# Designing a minibinder against a UPF0033 domain-containing protein

Target, a UPF0033 domain-containing protein (possibly one domain of it): MSPIEISCIGETCITEHIVKFRNAYNKAKPGEIFILVGDNELGKKEILKAAEFMGIEIVEIKDSNNQWTIKFRKG
Starting binder, an 86-residue minibinder: QLHLERAFKKTIREFKKEGVLGKELKEADKIFDKAVKNRGTKKEKKLSKELLALLKSMKKKVSGNPEARNLAKDLEIIAYLFANPN

Computed backbone of the complex, before any changes:
């Protein structure tokens, strides 16, 4: 079963990052991994901060090819 | 910071379309405007705390309306990011 993966590549608006983050979270079942991919560094920082605020587990953060990938676990 | 102000206002406008919690939305918007005016002061810190408490309360009140609940969550996240810029 493939984890939910949502792309924020090319997004510069924080509202769109938040909406995509929240939508991925809502689609994930308890215990599942969901993934966001993006290329905006401010968006990355703010999504990580949002996850911390919401108590959402950050499993992995990868940076490659001017892109970031963050894996979350829905508890 | 301006991006968070714009995000909050956009999300307030989207929330108003749901036709619920109009009174609470006006109060949240007012508190946010005051927090923006008092940026970097102790007053802003108190206002941000009040705003987050109000938004949390609003989220509970709309449990039967998924779209309004999502928007209340989005407002809460935006307000948190505004209050914690670093």

The site lies mostly on helical stretches of the target. One stretch contributes Ile14, Thr15, Ile18, Val19, Arg22 and Asn26; the other contributes Leu42, Lys45, Glu46, Lys49, Ala50, Glu52, Phe53 and Met54. Cys13, in a loop, sits at the edge. The surface is therefore mixed: greasy patches around Ile14, Ile18 and Phe53, interrupted by positive charge at Arg22 and Lys49 and negative charge at Glu46 and Glu52.

The starting binder met this surface with its first and fourth helices. On helix 1, His3 lay against Ile14, Leu42 and Glu46 and hydrogen-bonded to Glu46. On helix 4, Asn70 covered Arg22 and hydrogen-bonded to Asn26, Asp74 formed a salt bridge with Arg22, and Ile77, Tyr80 and Leu81 ran along the second stretch. In the loop that follows, the backbone of Asn84 hydrogen-bonded to Lys49.

Both the complexes and the binding outcomes described here were computed from models of target and binder together; none was measured. Each round changed the running best, which at first was the starting binder.

1. The swaps were asparagine 70 to tryptophan, on helix 4, and asparagine 86 to tyrosine, in the C-terminal loop. With both in place, binding was predicted to come out far weaker than for the running best, so neither was kept. Asn70 had covered the target's Arg22 and hydrogen-bonded to its Asn26, while Asn86 had only grazed Lys49. The model gave no trustworthy placement for the new side chains. Tryptophan lacks asparagine's small amide, which may have mattered, but the two swaps cannot be separated.

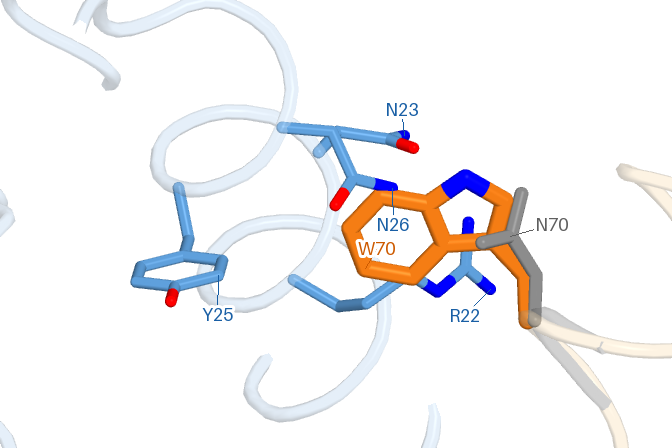
Asparagine 70 to tryptophan, laid onto the earlier design's pose, near the target's Arg22, Asn23, Tyr25 and Asn26; the old side chain is gray, the new one orange and the target's residues blue. Only one of the repeated predictions is pictured each time, with dashes for its possible hydrogen bonds; the discussion ignores those that don't recur across predictions.

2. Threonine 11 to asparagine, on helix 1, and aspartate 74 to tyrosine, on helix 4, applied to this binder, were predicted to yield a much looser binder of the target. The running best stood. Thr11 had made only marginal contact with the target's Thr15. Asp74 had done more, resting on Ile18 and pairing its negative charge with Arg22. Tyrosine carries no such charge, so losing the salt bridge is a likely contributor, although the modelled pose was too uncertain to show what replaced it.

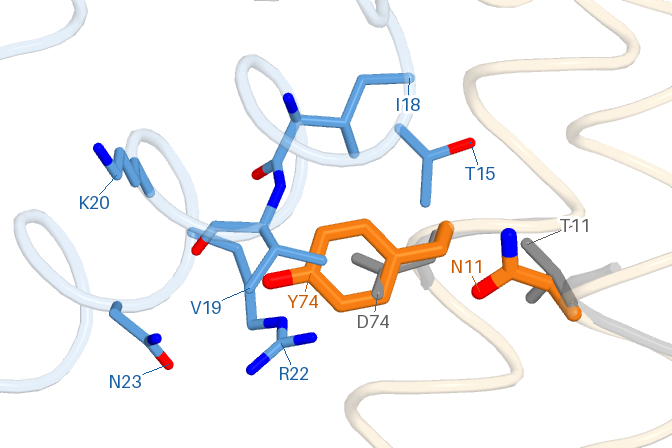
Aspartate 74 to tyrosine and threonine 11 to asparagine, laid onto the earlier design's pose, with the target's Thr15, Ile18, Val19, Lys20, Arg22 and Asn23.

3. This round paired histidine 3 to tyrosine with asparagine 70 to tyrosine. If both were engineered into this binder, the target was predicted to find it a far looser partner, and both were dropped. His3 had sat among the target's Ile14, Leu42 and Glu46, with a hydrogen bond to Glu46; Asn70 had held its place beside Arg22 and Asn26. Tyrosine is aromatic and can also hydrogen-bond, so the old contacts do not readily explain a failure at position 3. The new arrangement could not be read with confidence.

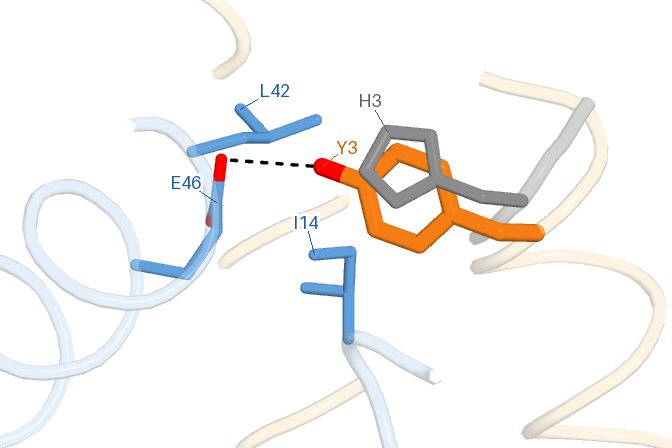
Histidine 3 to tyrosine, with the target's Ile14, Leu42 and Glu46.

4. The swaps were leucine 2 to asparagine, near the start of helix 1, and isoleucine 78 to leucine, on helix 4. With them, binding was predicted to come out stronger than for the running best, and both were carried forward. Position 2 had no lasting contact with the target before or after. Residue 78 loosened its hold on Ile18, but nearby Ile77 gained contact with Ala50 and Phe53, and Ala7 now met Thr15. Against that, Leu4 left Ile14, Asp74 drew away from Ile18 and Tyr80 from Lys49. A small resettling of helix 4 may explain the gain, but the contacts do not settle it.

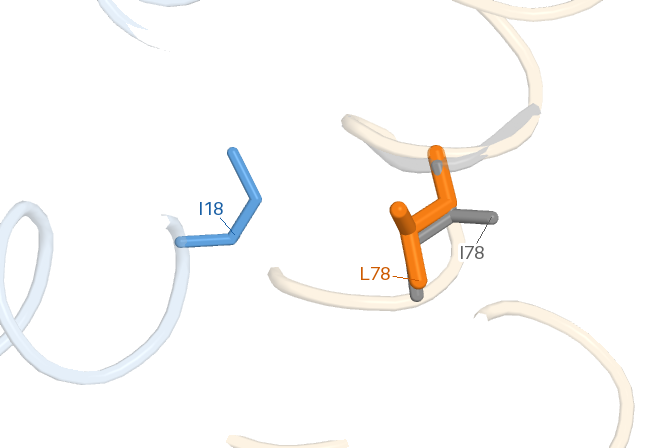
Isoleucine 78 to leucine, with the target's Ile18.

5. Asparagine 70 to phenylalanine, isoleucine 77 to phenylalanine and asparagine 86 to glutamine, applied together to this binder, were predicted to yield a much looser binder of the target. None was kept. Ile77 had nestled among the target's Ile18, Ala50, Phe53 and Met54, while Asn70 kept its contacts with Arg22 and Asn26. Phenylalanine is bulkier than isoleucine and may have crowded that pocket, but position 70 changed too, and the model offered no dependable pose.

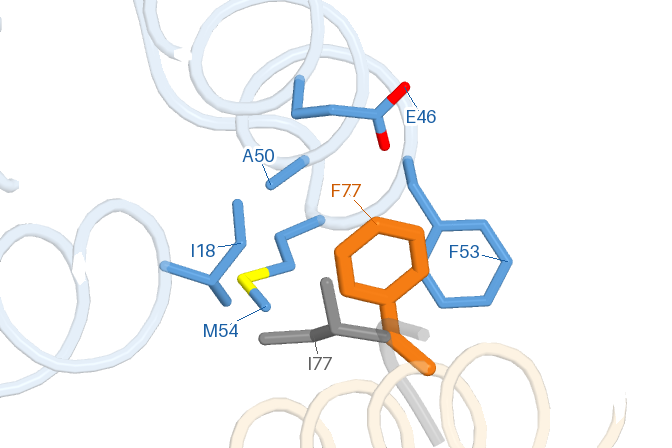
Isoleucine 77 to phenylalanine, with the target's Ile18, Glu46, Ala50, Phe53 and Met54.

6. Three swaps came together: leucine 4 to lysine, asparagine 70 to aspartate and leucine 81 to tyrosine. If all were engineered into this binder, the target was predicted to find it a far looser partner, and the running best stayed put. Leu4 had rested on the target's Glu46, and Leu81 on Ile18, Glu46 and Lys49. Lysine 4 and aspartate 70 would each bring a charge opposite to that of a nearby target residue, so simple charge matching does not explain the result. Tyrosine's extra bulk at position 81 is one possible cause among three.

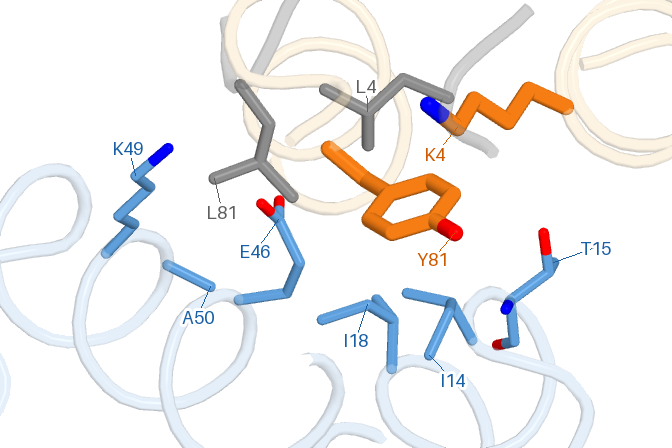
Leucine 81 to tyrosine and leucine 4 to lysine, with the target's Ile14, Thr15, Ile18, Glu46, Lys49 and Ala50.

7. The swaps were asparagine 2 to serine, alanine 53 to serine and arginine 69 to lysine, on helices 1, 3 and 4. With them, binding was predicted to come out about equal to the running best, which was left unchanged. None of these positions had a lasting contact with the target, before or after. All three were also mild changes, two to a small polar residue and one that kept its positive charge, so a flat result is what one would expect.

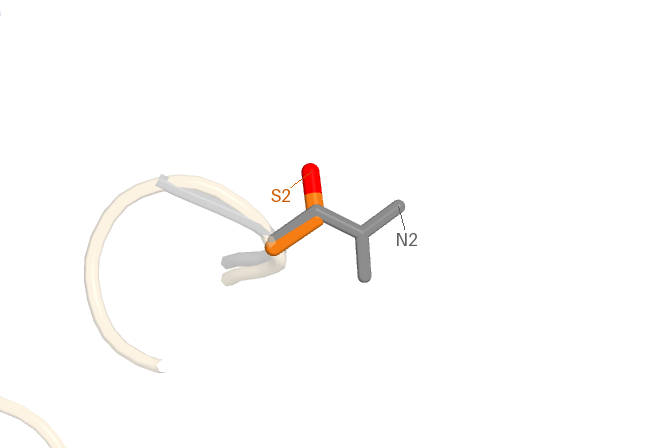
Asparagine 2 to serine, with no target residue close enough to be drawn.

8. Histidine 3 to phenylalanine and glutamate 76 to aspartate, applied to this binder, were predicted to yield a much looser binder of the target. Neither went forward. His3 had combined contact with Ile14 and Leu42 with a hydrogen bond to Glu46, and phenylalanine's side chain cannot form that bond, a probable part of the loss. Glu76, on helix 4, had lain against the target's Phe53; aspartate keeps the charge on a shorter side chain. The pose was too unsure to apportion the blame.

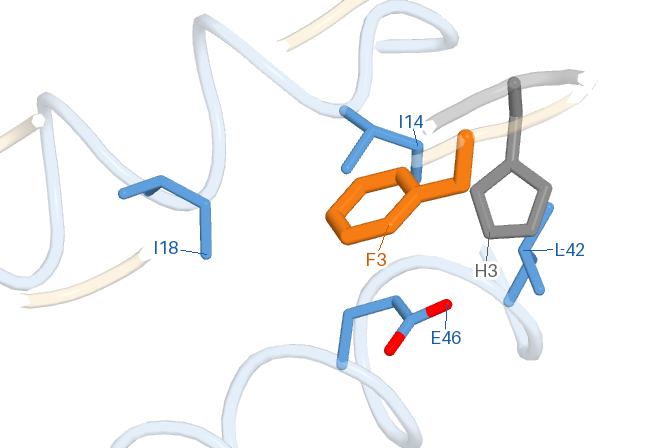
Histidine 3 to phenylalanine, laid onto the earlier design's pose, with the target's Ile14, Ile18, Leu42 and Glu46.

9. This round joined glutamate 76 to arginine with asparagine 84 to alanine. If both were engineered into this binder, the target was predicted to find it a far looser partner, so both were discarded. The binder was modelled in a different pose. Arg76 had no lasting contact where Glu76 had touched Phe53, and Ala84 only brushed Arg22 where the backbone of Asn84 had hydrogen-bonded to Lys49. Reversing the charge at position 76 may have helped to dislodge the binder, but the alanine swap cannot be ruled out.

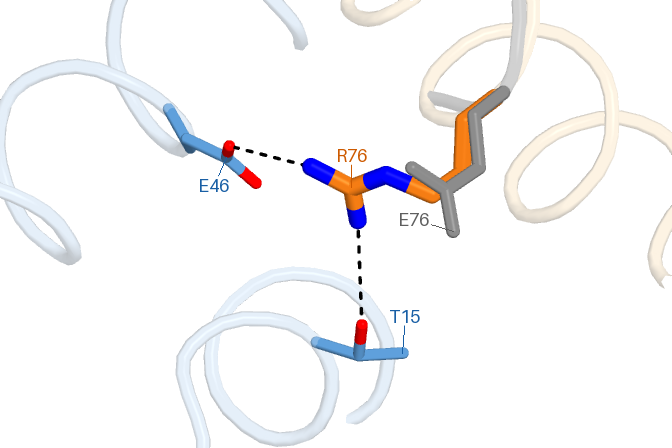
Glutamate 76 to arginine, with the old binder laid onto the new pose, near the target's Thr15 and Glu46.

10. The swaps were serine 57 to lysine, on helix 3, and arginine 69 to lysine and leucine 81 to alanine, on helix 4. With them, binding was predicted to come out stronger than for the running best, and all three were carried forward. Neither lysine touched the target. Ala81 kept its contact with Lys49 but gave up Ile18 and Glu46. Elsewhere, Ala7 moved from Thr15 to Ile14, Lys10 hydrogen-bonded to Thr15 and Asp74 returned to Ile18, while Asn70 lost its bond to Asn26 and Ile77 its contact with Met54. The smaller alanine may have let the helix settle more closely.

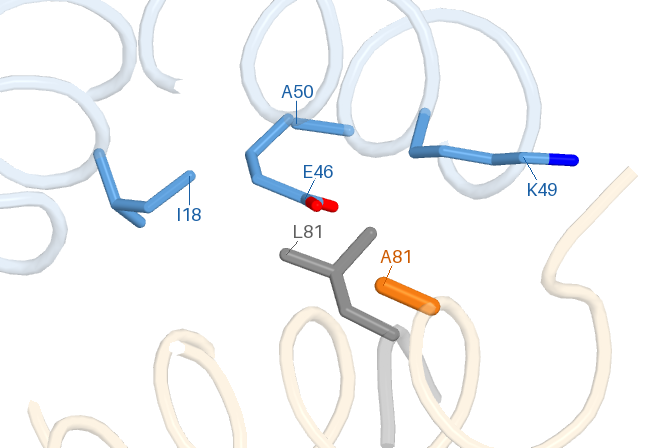
Leucine 81 to alanine, with the target's Ile18, Glu46, Lys49 and Ala50.

11. Asparagine 70 to glutamine and tyrosine 80 to isoleucine, applied to this binder, were predicted to yield a much looser binder of the target. The running best held. Asn70 still covered the target's Arg22, while Tyr80 lay against Glu52 and Phe53 and hydrogen-bonded to Glu52. Glutamine keeps the amide but on a longer side chain, so the amide alone may not be enough at position 70. With no reliable pose and two swaps at once, that remains tentative.

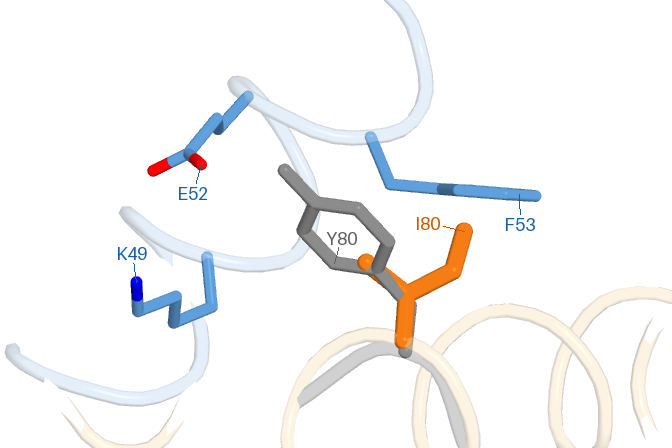
Tyrosine 80 to isoleucine, laid onto the earlier design's pose, with the target's Lys49, Glu52 and Phe53.

12. The swaps were histidine 3 to leucine, asparagine 70 to aspartate and aspartate 74 to leucine. If all were engineered into this binder, the target was predicted to find it a far looser partner, and none was retained. His3 had held its hydrogen bond to Glu46, and Asp74 its salt bridge with Arg22. Leucine's side chain can supply neither, so the loss of polar pairing at both ends of the interface is a reasonable inference, though the three swaps cannot be told apart.

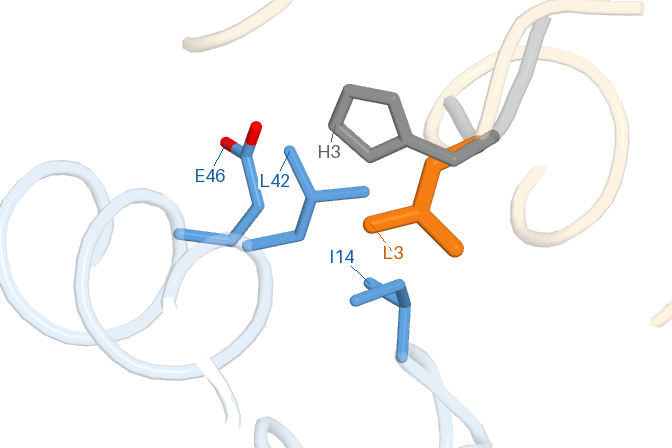
Histidine 3 to leucine, laid onto the earlier design's pose, with the target's Ile14, Leu42 and Glu46.

13. Here asparagine 70 became serine and asparagine 84 became tyrosine. With asparagine 70 to serine and asparagine 84 to tyrosine, binding was predicted to come out far weaker than for the running best, and both were set aside. Asn70 had covered Arg22, and the backbone of Asn84 had hydrogen-bonded to Lys49. Serine is smaller and would probably cover less of Arg22, yet larger residues had fared no better there, so size alone is not the answer. The model could not place either new residue convincingly.

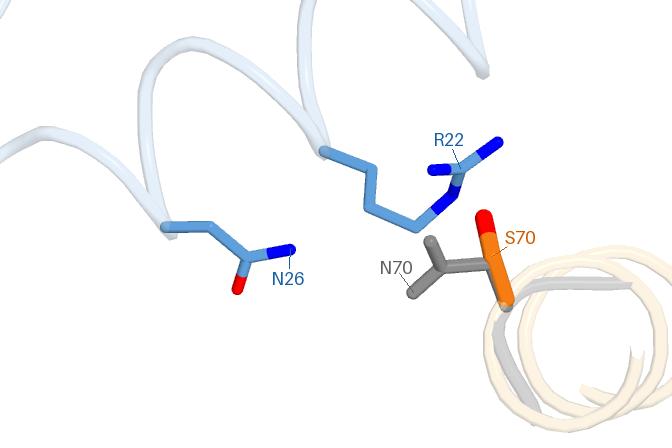
Asparagine 70 to serine, laid onto the earlier design's pose, with the target's Arg22 and Asn26.

14. Lysine 73 to glutamine and alanine 81 to serine, both on helix 4, applied to this binder, were predicted to yield a tighter binder of the target. Both were carried forward. Lys73 had lain on Met54; Gln73 made only glancing contact with Met54 and Arg22. Ser81 kept alanine's contact with Lys49 and added a hydrogen bond to Glu46, while Leu78 regained Ile18. The small polar serine plausibly suits a spot between two charged target residues, but the glutamine may have contributed as well.

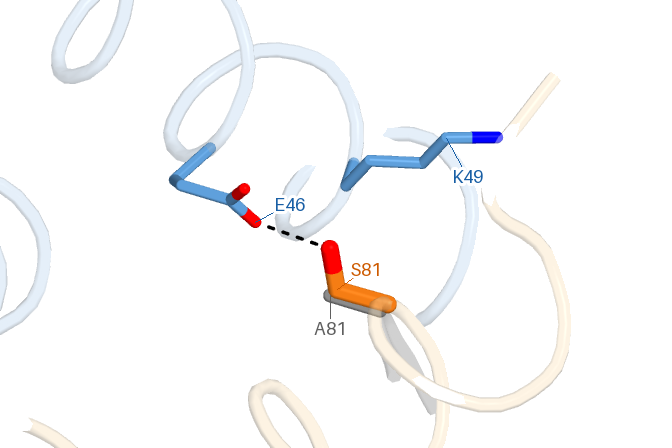
Alanine 81 to serine, with the target's Glu46 and Lys49.

15. This round combined aspartate 74 to glycine with glutamate 76 to asparagine. If both were engineered into this binder, the target was predicted to find it a far looser partner, and the running best was untouched. Asp74 had contacted Ile18 and paired with Arg22, while Glu76 had rested on Phe53. Glycine has no side chain to reach either of Asp74's partners, which probably hurt, although the asparagine came with it and the pose was unclear.

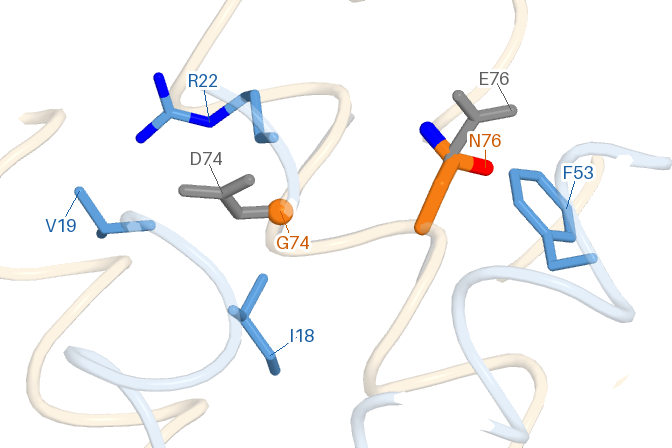
Aspartate 74 to glycine and glutamate 76 to asparagine, laid onto the earlier design's pose, with the target's Ile18, Val19, Arg22 and Phe53.

16. The swaps were glutamate 76 to serine and isoleucine 77 to threonine. With them, binding was predicted to come out about equal to the running best, so the existing design was kept. Ser76 still touched Phe53. Thr77 held on to Ile18 and Ala50 but let go of Phe53, and further off Lys10 lost its hydrogen bond to Thr15 and Leu78 its contact with Ile18. Threonine is close to isoleucine in size, which may be why the site tolerated it.

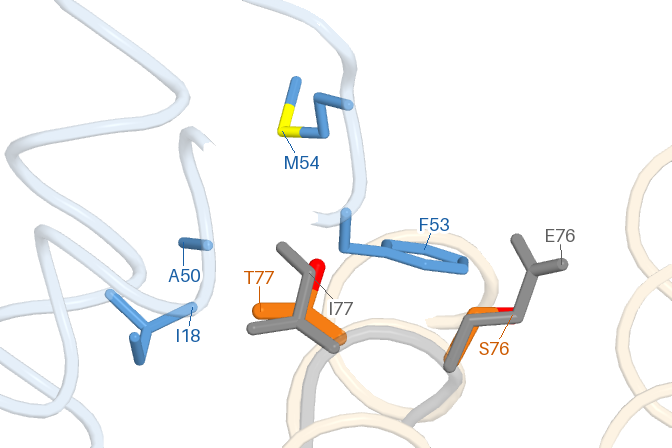
Isoleucine 77 to threonine and glutamate 76 to serine, with the target's Ile18, Ala50, Phe53 and Met54.

17. Alanine 7 to glutamine, on helix 1, and aspartate 74 to tyrosine, applied to this binder, were predicted to yield a much looser binder of the target. Neither was adopted. Ala7 had sat against Ile14, and Asp74 had kept its contact with Ile18 and its salt bridge with Arg22. Tyrosine again removed the negative charge facing Arg22, a likely cost, but the longer, polar glutamine against Ile14 may have added to it. No firm pose emerged.

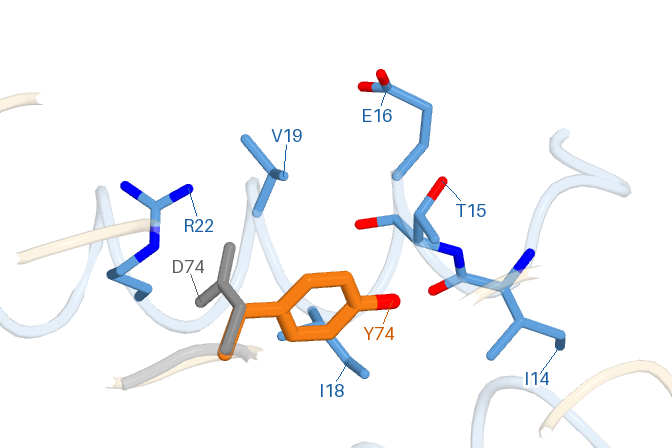
Aspartate 74 to tyrosine, laid onto the earlier design's pose, with the target's Ile14, Thr15, Glu16, Ile18, Val19 and Arg22.

18. This round paired leucine 4 to histidine with tyrosine 80 to alanine. If both were engineered into this binder, the target was predicted to find it an unchanged partner, and the running best stayed as it was. His4 kept leucine's contact with Glu46 and added a hydrogen bond to it. Ala80 lost Tyr80's contact and hydrogen bond with Glu52, touching Phe53 and Met54 instead. Ile77 lost Ala50 and Phe53, and Glu76 also lost Phe53, while Gln73 gained Arg22 and Leu52 gained Phe53. The new polar contact at position 4 may have offset what was lost at position 80.

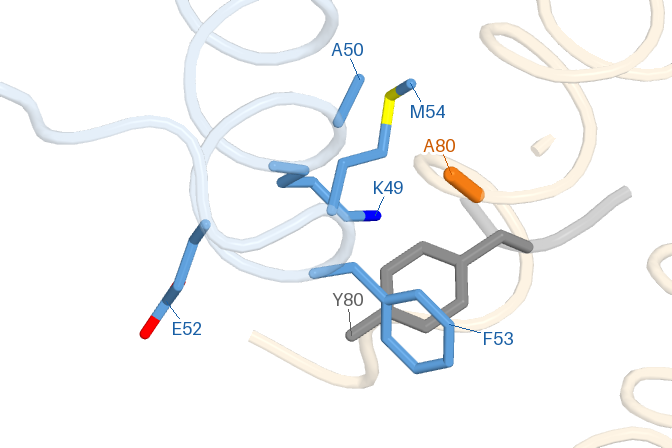
Tyrosine 80 to alanine, with the target's Lys49, Ala50, Glu52, Phe53 and Met54.

The overall best was the design reached in round 14, predicted to bind far more strongly than the starting binder. It differs from the start by asparagine 2, lysine 57, lysine 69, glutamine 73, leucine 78 and serine 81.

Final binder: QNHLERAFKKTIREFKKEGVLGKELKEADKIFDKAVKNRGTKKEKKLSKELLALLKKMKKKVSGNPEAKNLAQDLEILAYSFANPN

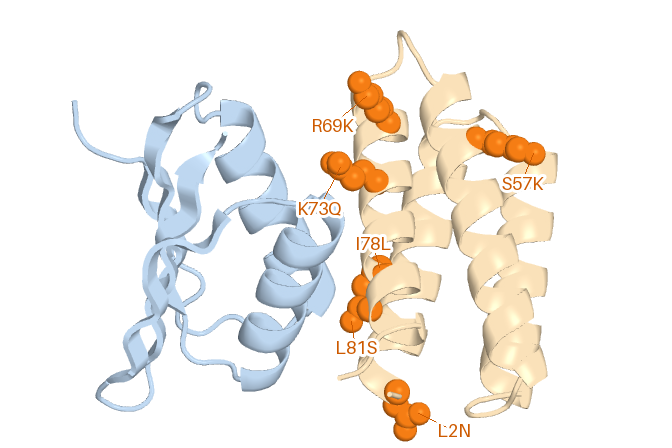
The whole final complex, with the target pale blue, the binder pale orange and the side chains that differ from the start as orange spheres.

What this target wants, as far as the predictions go, is a binder that matches its charges as carefully as its greasy patches. The clearest preference was at position 74: an aspartate facing Arg22. Tyrosine, leucine and glycine all fared far worse there, always alongside other swaps, and none can carry the charge. Position 70 favored asparagine beside Arg22. Aromatic, acidic, longer and smaller replacements all came out far worse, again never alone, and no single property explains them all. Position 3 favored histidine, which meets Ile14, Leu42 and Glu46 together; tyrosine, phenylalanine and leucine all appeared in much weaker combinations.

Position 81 favored a small side chain between Glu46 and Lys49. Alanine and then serine appeared in improved designs, while tyrosine appeared in a much weaker one. Position 77 favored a medium-sized side chain against Ile18 and Ala50: isoleucine and threonine served about equally, and phenylalanine is a risk. Positions 4 and 80 looked more forgiving, at least when histidine and alanine were introduced there together. At position 76, serine was tolerated, while arginine coincided with a displaced binder. The loop near Lys49 is best left alone, since changes at 84 and 86 appeared only in much weaker combinations.

The predictions thus favor keeping Asp74, Asn70 and His3, keeping position 81 small, and avoiding bulky aromatics at 70, 74, 77 and 81. Swaps away from the interface, such as those at 2, 53 and 69, offered little to learn from by their contacts. Because every round changed more than one residue, testing these positions singly would be the most informative next step.